# Fitting a nanobody to a Streptosporangiaceae protein

How can one binder satisfy a surface where greasy valines sit among acidic and basic side chains, on strands flanked by loops? Nonpolar groups need cover, while charges and backbone groups need partners to make up for the water they lose. This is the problem posed by a putative secreted protein from Streptosporangiaceae, whose sequence here may represent a single domain.

Target: MPRLVPAAASLTLALALASGCANGGAVSHYGKVVQGERDTTVNVRVTPGDRFSLAVPDTTAAGEDWTLITPPDPKVSSYISEEHVEEPSGTPGSTYFVLNAKKPGTTDVVVSPCPSCPPATFHITVSDQQS

Starting binder, a 124-residue nanobody (VHH): QVQLQESGGGLVQAGGSLRLSCTVSGRIFSSIPIGWFRQAAGKGREFVAAMQEGLDITYHTDSVKGRFTISKDSAKNTMYLQMNSLKPEDTAVYYCAHFKSPNARLSEDGVANWGQGTQVTVSS

Predicted complex (target, then binder):
Amino acid sequence: MPRLVPAAASLTLALALASGCANGGAVSHYGKVVQGERDTTVNVRVTPGDRFSLAVPDTTAAGEDWTLITPPDPKVSSYISEEHVEEPSGTPGSTYFVLNAKKPGTTDVVVSPCPSCPPATFHITVSDQQS
Amino acid sequence: QVQLQESGGGLVQAGGSLRLSCTVSGRIFSSIPIGWFRQAAGKGREFVAAMQEGLDITYHTDSVKGRFTISKDSAKNTMYLQMNSLKPEDTAVYYCAHFKSPNARLSEDGVANWGQGTQVTVSS
Repeated sequence: MPRLVPAAASLTLALALASGCANGGAVSHYGKVVQGERDTTVNVRVTPGDRFSLAVPDTTAAGEDWTLITPPDPKVSSYISEEHVEEPSGTPGSTYFVLNAKKPGTTDVVVSPCPSCPPATFHITVSDQQS
Repeated sequence: QVQLQESGGGLVQAGGSLRLSCTVSGRIFSSIPIGWFRQAAGKGREFVAAMQEGLDITYHTDSVKGRFTISKDSAKNTMYLQMNSLKPEDTAVYYCAHFKSPNARLSEDGVANWGQGTQVTVSS
């Protein structure tokens, strides 16, 4: 029996544990996408257990070297990965910082595309009662 | 189709306050950002603030953080920008903007519909 079951009918509900192998895996990997921009502050609320990503736009086709200046408070949110994703049309892509919400609380995440650049700031509230 | 109409602009002294309104005609979805841009003379339109009510997300450019507050009255289908502690550099035409998608960039390129604009002038 093939171990991969790409049945189109089932695929709309790819709740499988095996992430990264199916289309649903890519979507669930990023979770709720929260857009940010240099010189802005974003306020967002998520629920414990949520996967979410902080996305920032690259300004050139070569990409920006976005760095994590202030990581999340690990008691409130864990940090999973940093990923650059290119846009198909040759426009500059985005950098994603992928996180998991853990416990109720607040945390800031600050990322910057260069040492002297105005940063993107994400003020994250993790709350038991959501959506 | 979505139409946006701003009001509430005017002349105000530095340190003063204004409240802009944006009345929306047509259906908008709460997961799609709606917000404000401004355009100073000789410049492009730059992002000011936005909200995605259905996702519980708000955005502010850092130069207005703590001074400007975005809100919505869903019963009147009206979005507001409360502007406090106004400075001469806040002088601009302010535009209400409805974005293309939930993940649209916070720039002119991400905007689907614009209002006509309302002038805010802050005198020193």

All structures and binding effects described here come from computation, not laboratory measurement. Numbering runs sequentially along each chain rather than following an antibody scheme.

At the outset, the binder's CDR2 loop and adjoining framework lie along target residues D39 to R45, with backbone hydrogen bonds from binder T58, H60 and D62 to target N43, T41 and D39, respectively. Each variant is compared with the working design, meaning the best so far.

## N103K

Problem. Binder N103, in CDR3, only grazes target Q35. Does N103K improve predicted binding?

Solution. No, predicted binding is far worse, and the working design stays. The variant has no reliable pose. A long, charged lysine may be hard to accommodate here, though so light an original contact explains little.

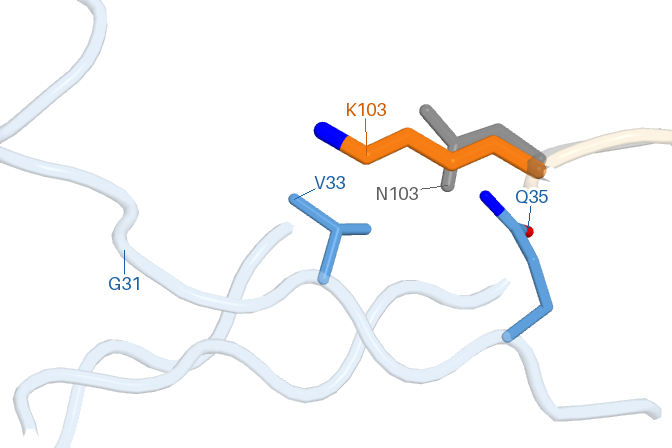
N103K laid onto the earlier pose near target G31, V33 and Q35, with the old side chain gray, the new one orange and target residues blue. In every panel, a dashed line is a polar contact in that particular model; a bond that most other predictions lack is treated as absent in the text.

## L55D

Problem. Binder L55, in CDR2, hydrogen-bonds through its backbone to target K32. Would you expect L55D to make a better or a worse binder?

Solution. Neither; predicted binding stays comparable, and the replacement is not kept. Aspartate makes the same backbone bond, which requires no particular side chain, and gains no further contact.

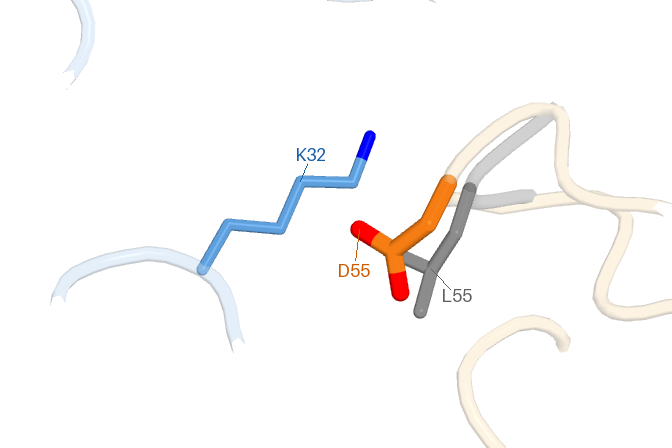
L55D beside target K32.

## I57K

Problem. Binder I57, in CDR2, rests against target K32, V34 and V44. Is the I57K variant predicted to bind more strongly?

Solution. No, it is predicted to bind far more weakly and is set aside. No dependable pose emerges. Lysine probably suits the two valines poorly, and it would bring a positive charge near target K32.

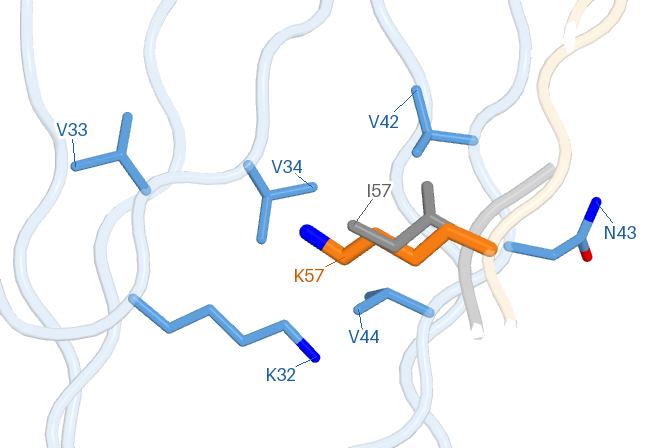
I57K laid onto the earlier pose among target K32, V33, V34, V42, N43 and V44.

## R105L

Problem. Binder R105, in CDR3, lies against target P57. Does R105L reduce predicted affinity?

Solution. Yes, predicted affinity falls sharply, so arginine stays. The variant cannot be placed with confidence. Leucine could in principle cover a proline too, so the original contact does not explain the loss.

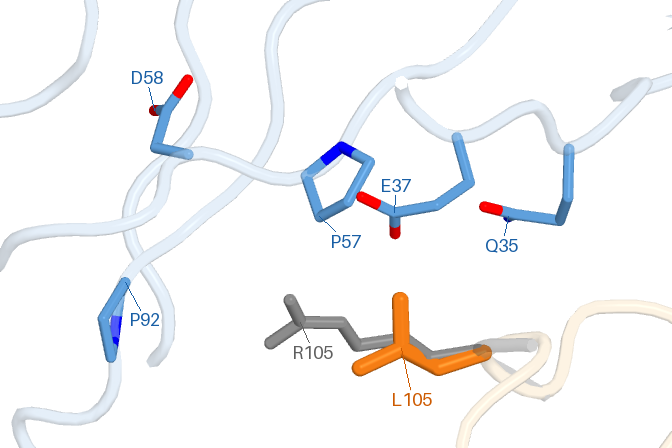
R105L laid onto the earlier pose near target Q35, E37, P57, D58 and P92.

## Y59R

Problem. Binder Y59, in CDR2, packs against target V42. Does Y59R help modelled binding?

Solution. Yes, modelled binding improves, and this variant becomes the working design. Arginine keeps the V42 contact and adds a hydrogen bond to the backbone of target Q35. Its hydrocarbon stem can plausibly cover the valine while its polar tip reaches further. Elsewhere, binder D56 gains a backbone-to-backbone bond with target R45, and binder R105 bonds to the backbone of target P92.

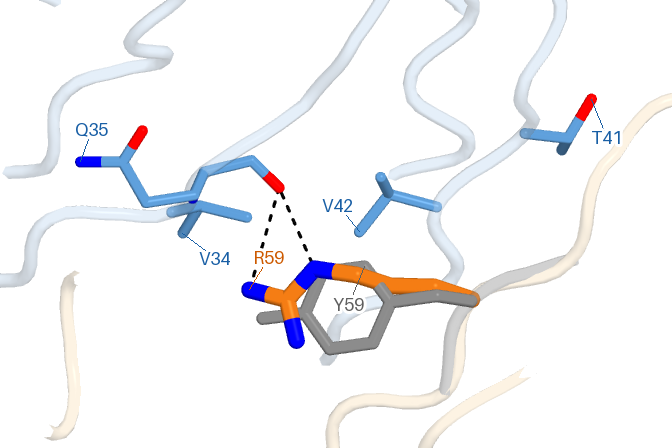
Y59R with target V34, Q35, T41 and V42.

## N103G

Problem. In the working design, binder N103 now packs against target Q35. Is N103G expected to yield a better or a worse binder?

Solution. A much worse one, by prediction, so asparagine stays. Glycine scarcely reaches Q35. Binder D56 loses its backbone bond and packing with target R45, and binder R105 loses its bond to target P92. Removing the side chain may loosen CDR3 and unsettle the wider interface.

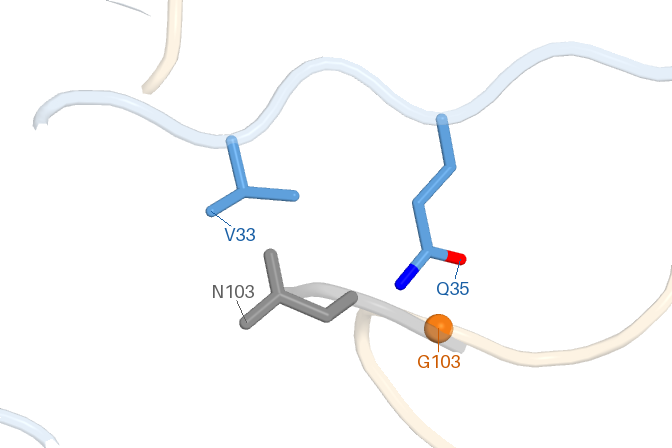
N103G near target V33 and Q35.

## L106N

Problem. Binder L106, in CDR3, just brushes target E37. Is the L106N variant predicted to bind more strongly?

Solution. No, predicted binding is far weaker, and leucine stays. There is no trustworthy pose. The faint contact does not account for this; perhaps the nonpolar leucine supports the shape of its own loop.

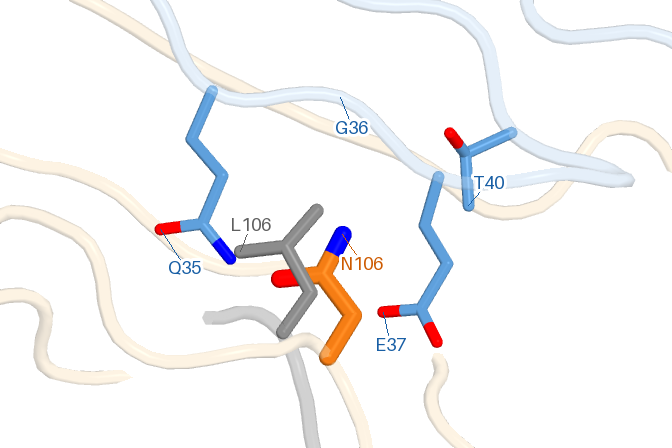
L106N near target Q35, G36, E37 and T40.

## D56K

Problem. Binder D56, in CDR2, meets target R45 through packing, a backbone-to-backbone hydrogen bond and a salt bridge. Does D56K lower computed affinity?

Solution. Yes, computed affinity drops steeply, and the variant is dropped. It finds no convincing pose. Lysine replaces an attractive charge pair with two positive charges, so either lost attraction or added repulsion could be responsible.

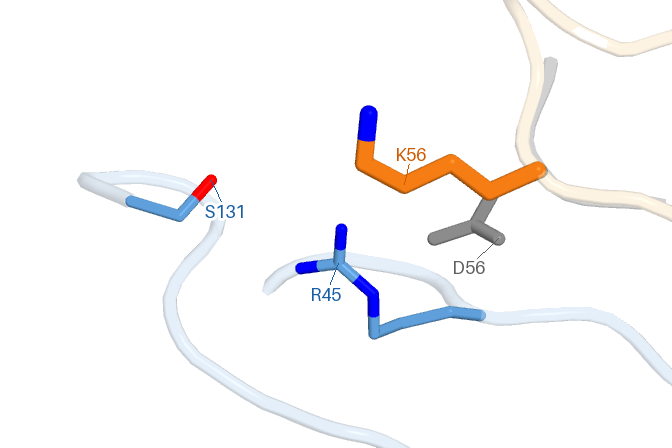
D56K laid onto the earlier pose near target R45 and S131.

## D56A

Problem. D56A puts a small, neutral side chain in place of the same binder aspartate, the partner of target R45. Does predicted binding improve?

Solution. No, it is predicted to be far worse, and aspartate stays. Again the pose is uncertain. Alanine adds neither repulsion nor bulk, which suggests that losing the aspartate and its salt bridge is damaging in itself.

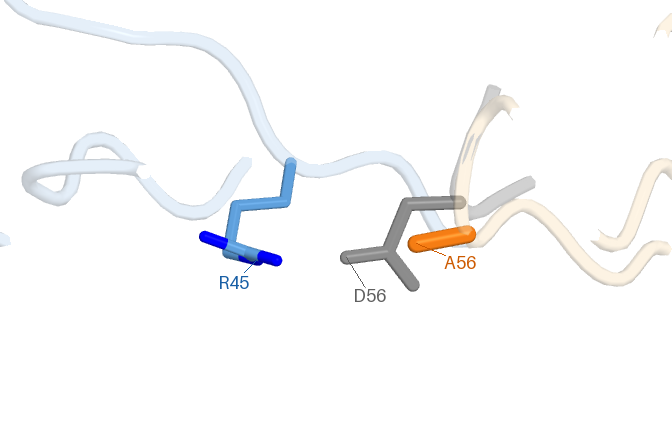
D56A laid onto the earlier pose beside target R45.

## R105E

Problem. Binder R105 hydrogen-bonds to the backbone of target P92. Should R105E give a better or a worse binder?

Solution. The prediction is a far worse binder, so the working design is unchanged. No pose is well supported. Glutamate cannot donate a side-chain hydrogen bond to a backbone carbonyl, and its charge may be unwelcome near target D58.

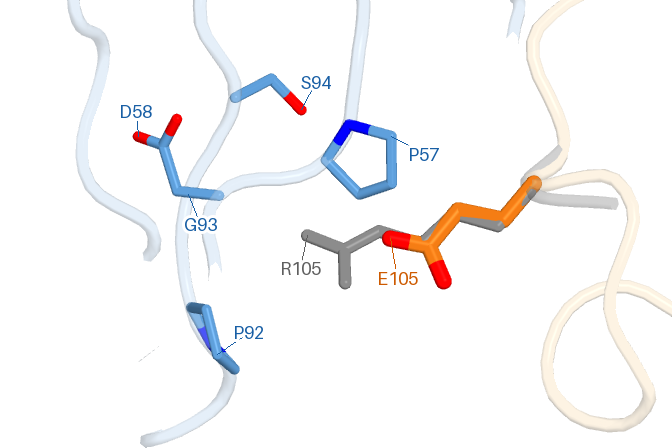
R105E laid onto the earlier pose near target P57, D58, P92, G93 and S94.

## S31D

Problem. Binder S31, in CDR1, has no steady contact with the target. Is the S31D variant predicted to bind more strongly?

Solution. Yes, it is predicted to bind more strongly, and the working design becomes S31D/Y59R. Aspartate makes no lasting contact either, and binder R105 loses its bond to target P92. The contacts do not explain the gain, which may come indirectly from loop shape or overall charge.

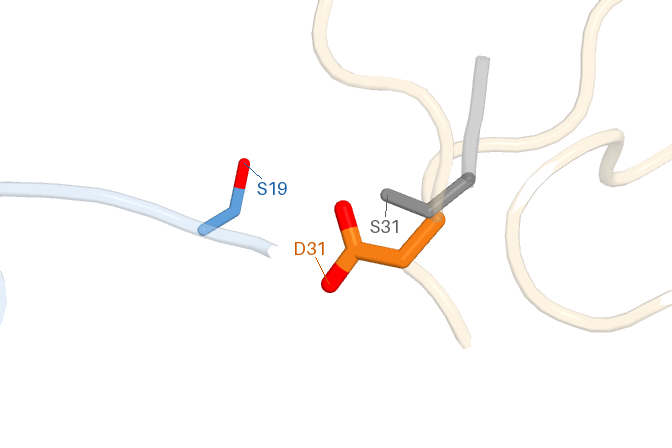
S31D shown with target S19.

## L55D on S31D/Y59R

Problem. Binder L55 still makes its backbone hydrogen bond to target K32. Does L55D reduce predicted affinity in this background?

Solution. No, predicted affinity rises greatly, and the working design becomes S31D/L55D/Y59R. Aspartate keeps the backbone bond and now packs against K32, where opposite charges may help even without an evident salt bridge. Binder N103 shifts from target Q35 to V33, and binder R105 bonds to the backbones of target P92 and G93.

The same replacement was neutral in the starting design. Its benefit thus seems to depend on S31D, Y59R or both.

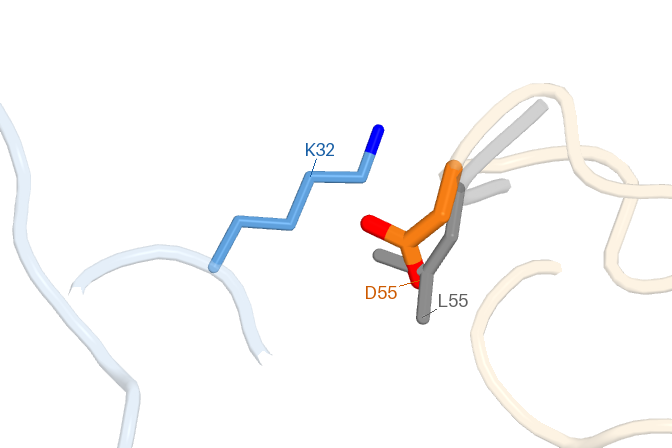
L55D beside target K32.

## R59Y

Problem. Binder R59 covers target V42 and bonds to the backbone of target Q35. Does restoring tyrosine with R59Y improve modelled binding?

Solution. No, modelled binding is far worse, so arginine stays. Tyrosine keeps the V42 packing but lacks the Q35 bond. Binder F47 also loses target T40, binder I57 loses target V34, and binder D56 loses its backbone bond to target R45. Arginine's extra link probably helps seat the whole interface.

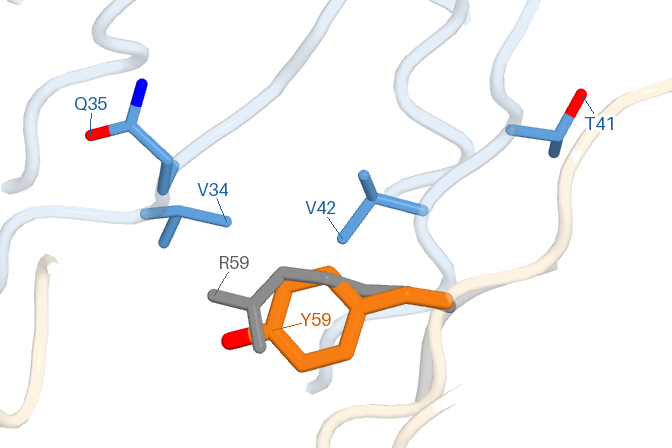
R59Y with target V34, Q35, T41 and V42.

## R105L on S31D/L55D/Y59R

Problem. Binder R105 now packs against target P57 and bonds to the backbones of target P92 and G93. Is R105L expected to make a better or a worse binder here?

Solution. Neither; predicted binding is comparable, and the working design keeps arginine. Leucine retains the P57 contact without the hydrogen bonds, and binder F47 loses touch with target T40. Since this replacement was so costly in the starting design, the improved interface may now depend less on this position.

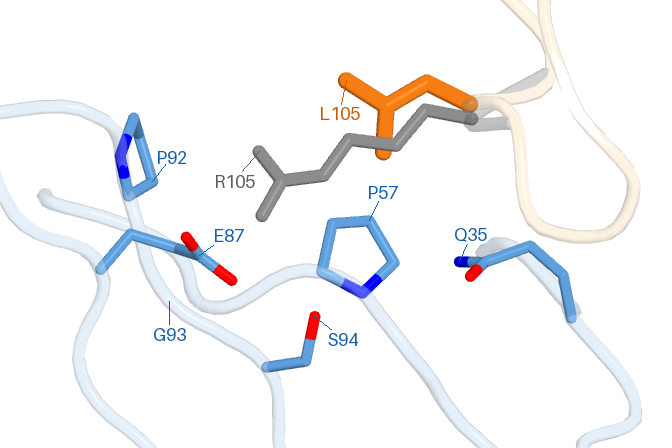
R105L near target Q35, P57, E87, P92, G93 and S94.

## I57V

Problem. Binder I57 spans target V34 and V44. Is the I57V variant predicted to bind more strongly?

Solution. No, it is predicted to bind much more weakly, and isoleucine stays. Valine, one carbon smaller, reaches V44 but not V34. Together with the lysine result, this suggests that the position needs both nonpolar character and enough reach.

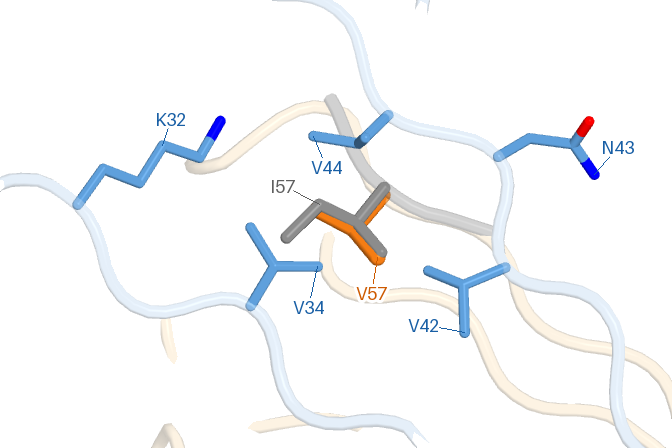
I57V among target K32, V34, V42, N43 and V44.

## N103V

Problem. Binder N103 now rests against target V33. Does N103V lower computed affinity?

Solution. No, computed affinity holds about steady, and the replacement is not adopted. Valine preserves the V33 contact. A compact, uncharged side chain may be what matters, although lysine and glycine were tried in earlier backgrounds.

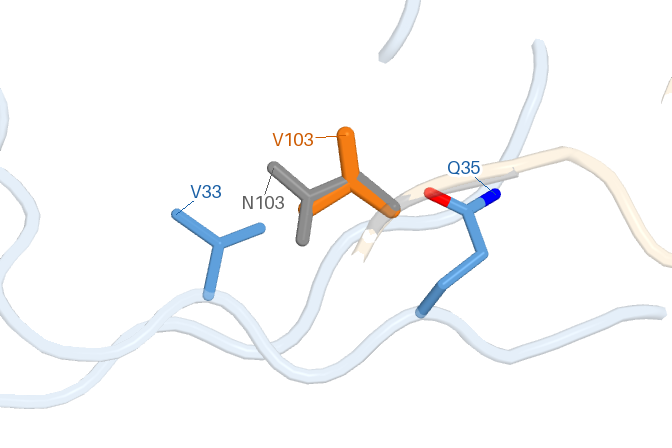
N103V near target V33 and Q35.

## D56Y

Problem. Binder D56 retains its backbone bond and salt bridge with target R45. Does D56Y improve predicted binding?

Solution. No, predicted binding is far worse, and aspartate stays. The variant has no credible pose. An aromatic ring can stack against arginine, but tyrosine, like lysine and alanine, lacks the negative charge that this position seems to need.

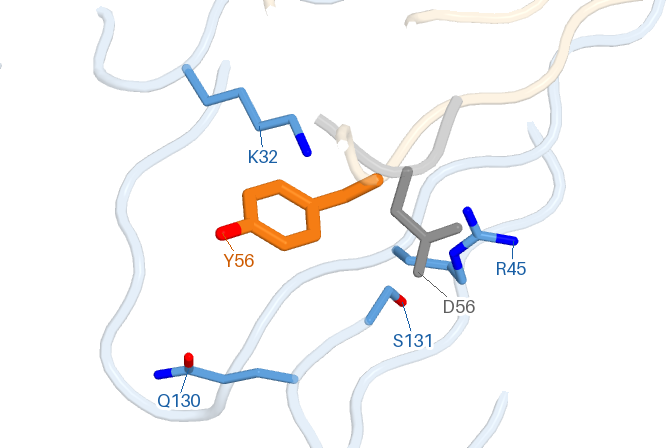
D56Y laid onto the earlier pose near target K32, R45, Q130 and S131.

## The resulting design

The best design overall is S31D/L55D/Y59R, which has a confidently modelled interface and is predicted to bind far better than the starting nanobody.

Final sequence: QVQLQESGGGLVQAGGSLRLSCTVSGRIFSDIPIGWFRQAAGKGREFVAAMQEGDDITRHTDSVKGRFTISKDSAKNTMYLQMNSLKPEDTAVYYCAHFKSPNARLSEDGVANWGQGTQVTVSS

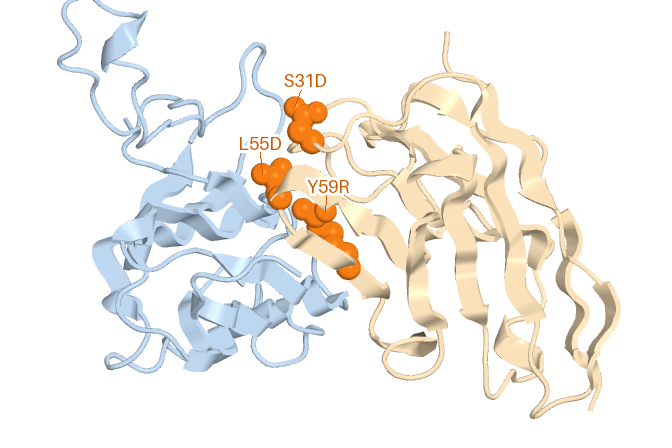
The whole final complex, with the target pale blue, the binder pale orange and side chains that differ from the start as orange spheres.

## What this target wants from a binder

The predictions favor a binder whose CDR2 and neighboring framework follow the target's backbone from D39 to R45. Binder T58, H60, T61 and D62 supply hydrogen bonds there, while binder F47 and K65 pack against target T40 and T41. None of these binder residues was varied, including D62, which sits close to the like charge of target D39.

The clearest side-chain preferences lie in CDR2: aspartate at binder position 56 to pair with target R45, isoleucine at 57 to span target V34 and V44, and arginine at 59 to cover target V42 and reach the Q35 backbone. With S31D and Y59R present, aspartate at binder position 55 is strongly favored beside target K32. Aspartate at binder position 31 is predicted to help without a steady contact.

In CDR3, the predictions favor asparagine or valine at binder position 103 against target V33, and leucine at 106 against target G36 and E37. Binder position 105, against target P57, accepts arginine or, in the improved design, leucine.

On the binder, the predictions argue against removing the acid at 56, shortening or charging 57, restoring tyrosine at 59, or placing lysine or glycine at 103, glutamate at 105 or asparagine at 106.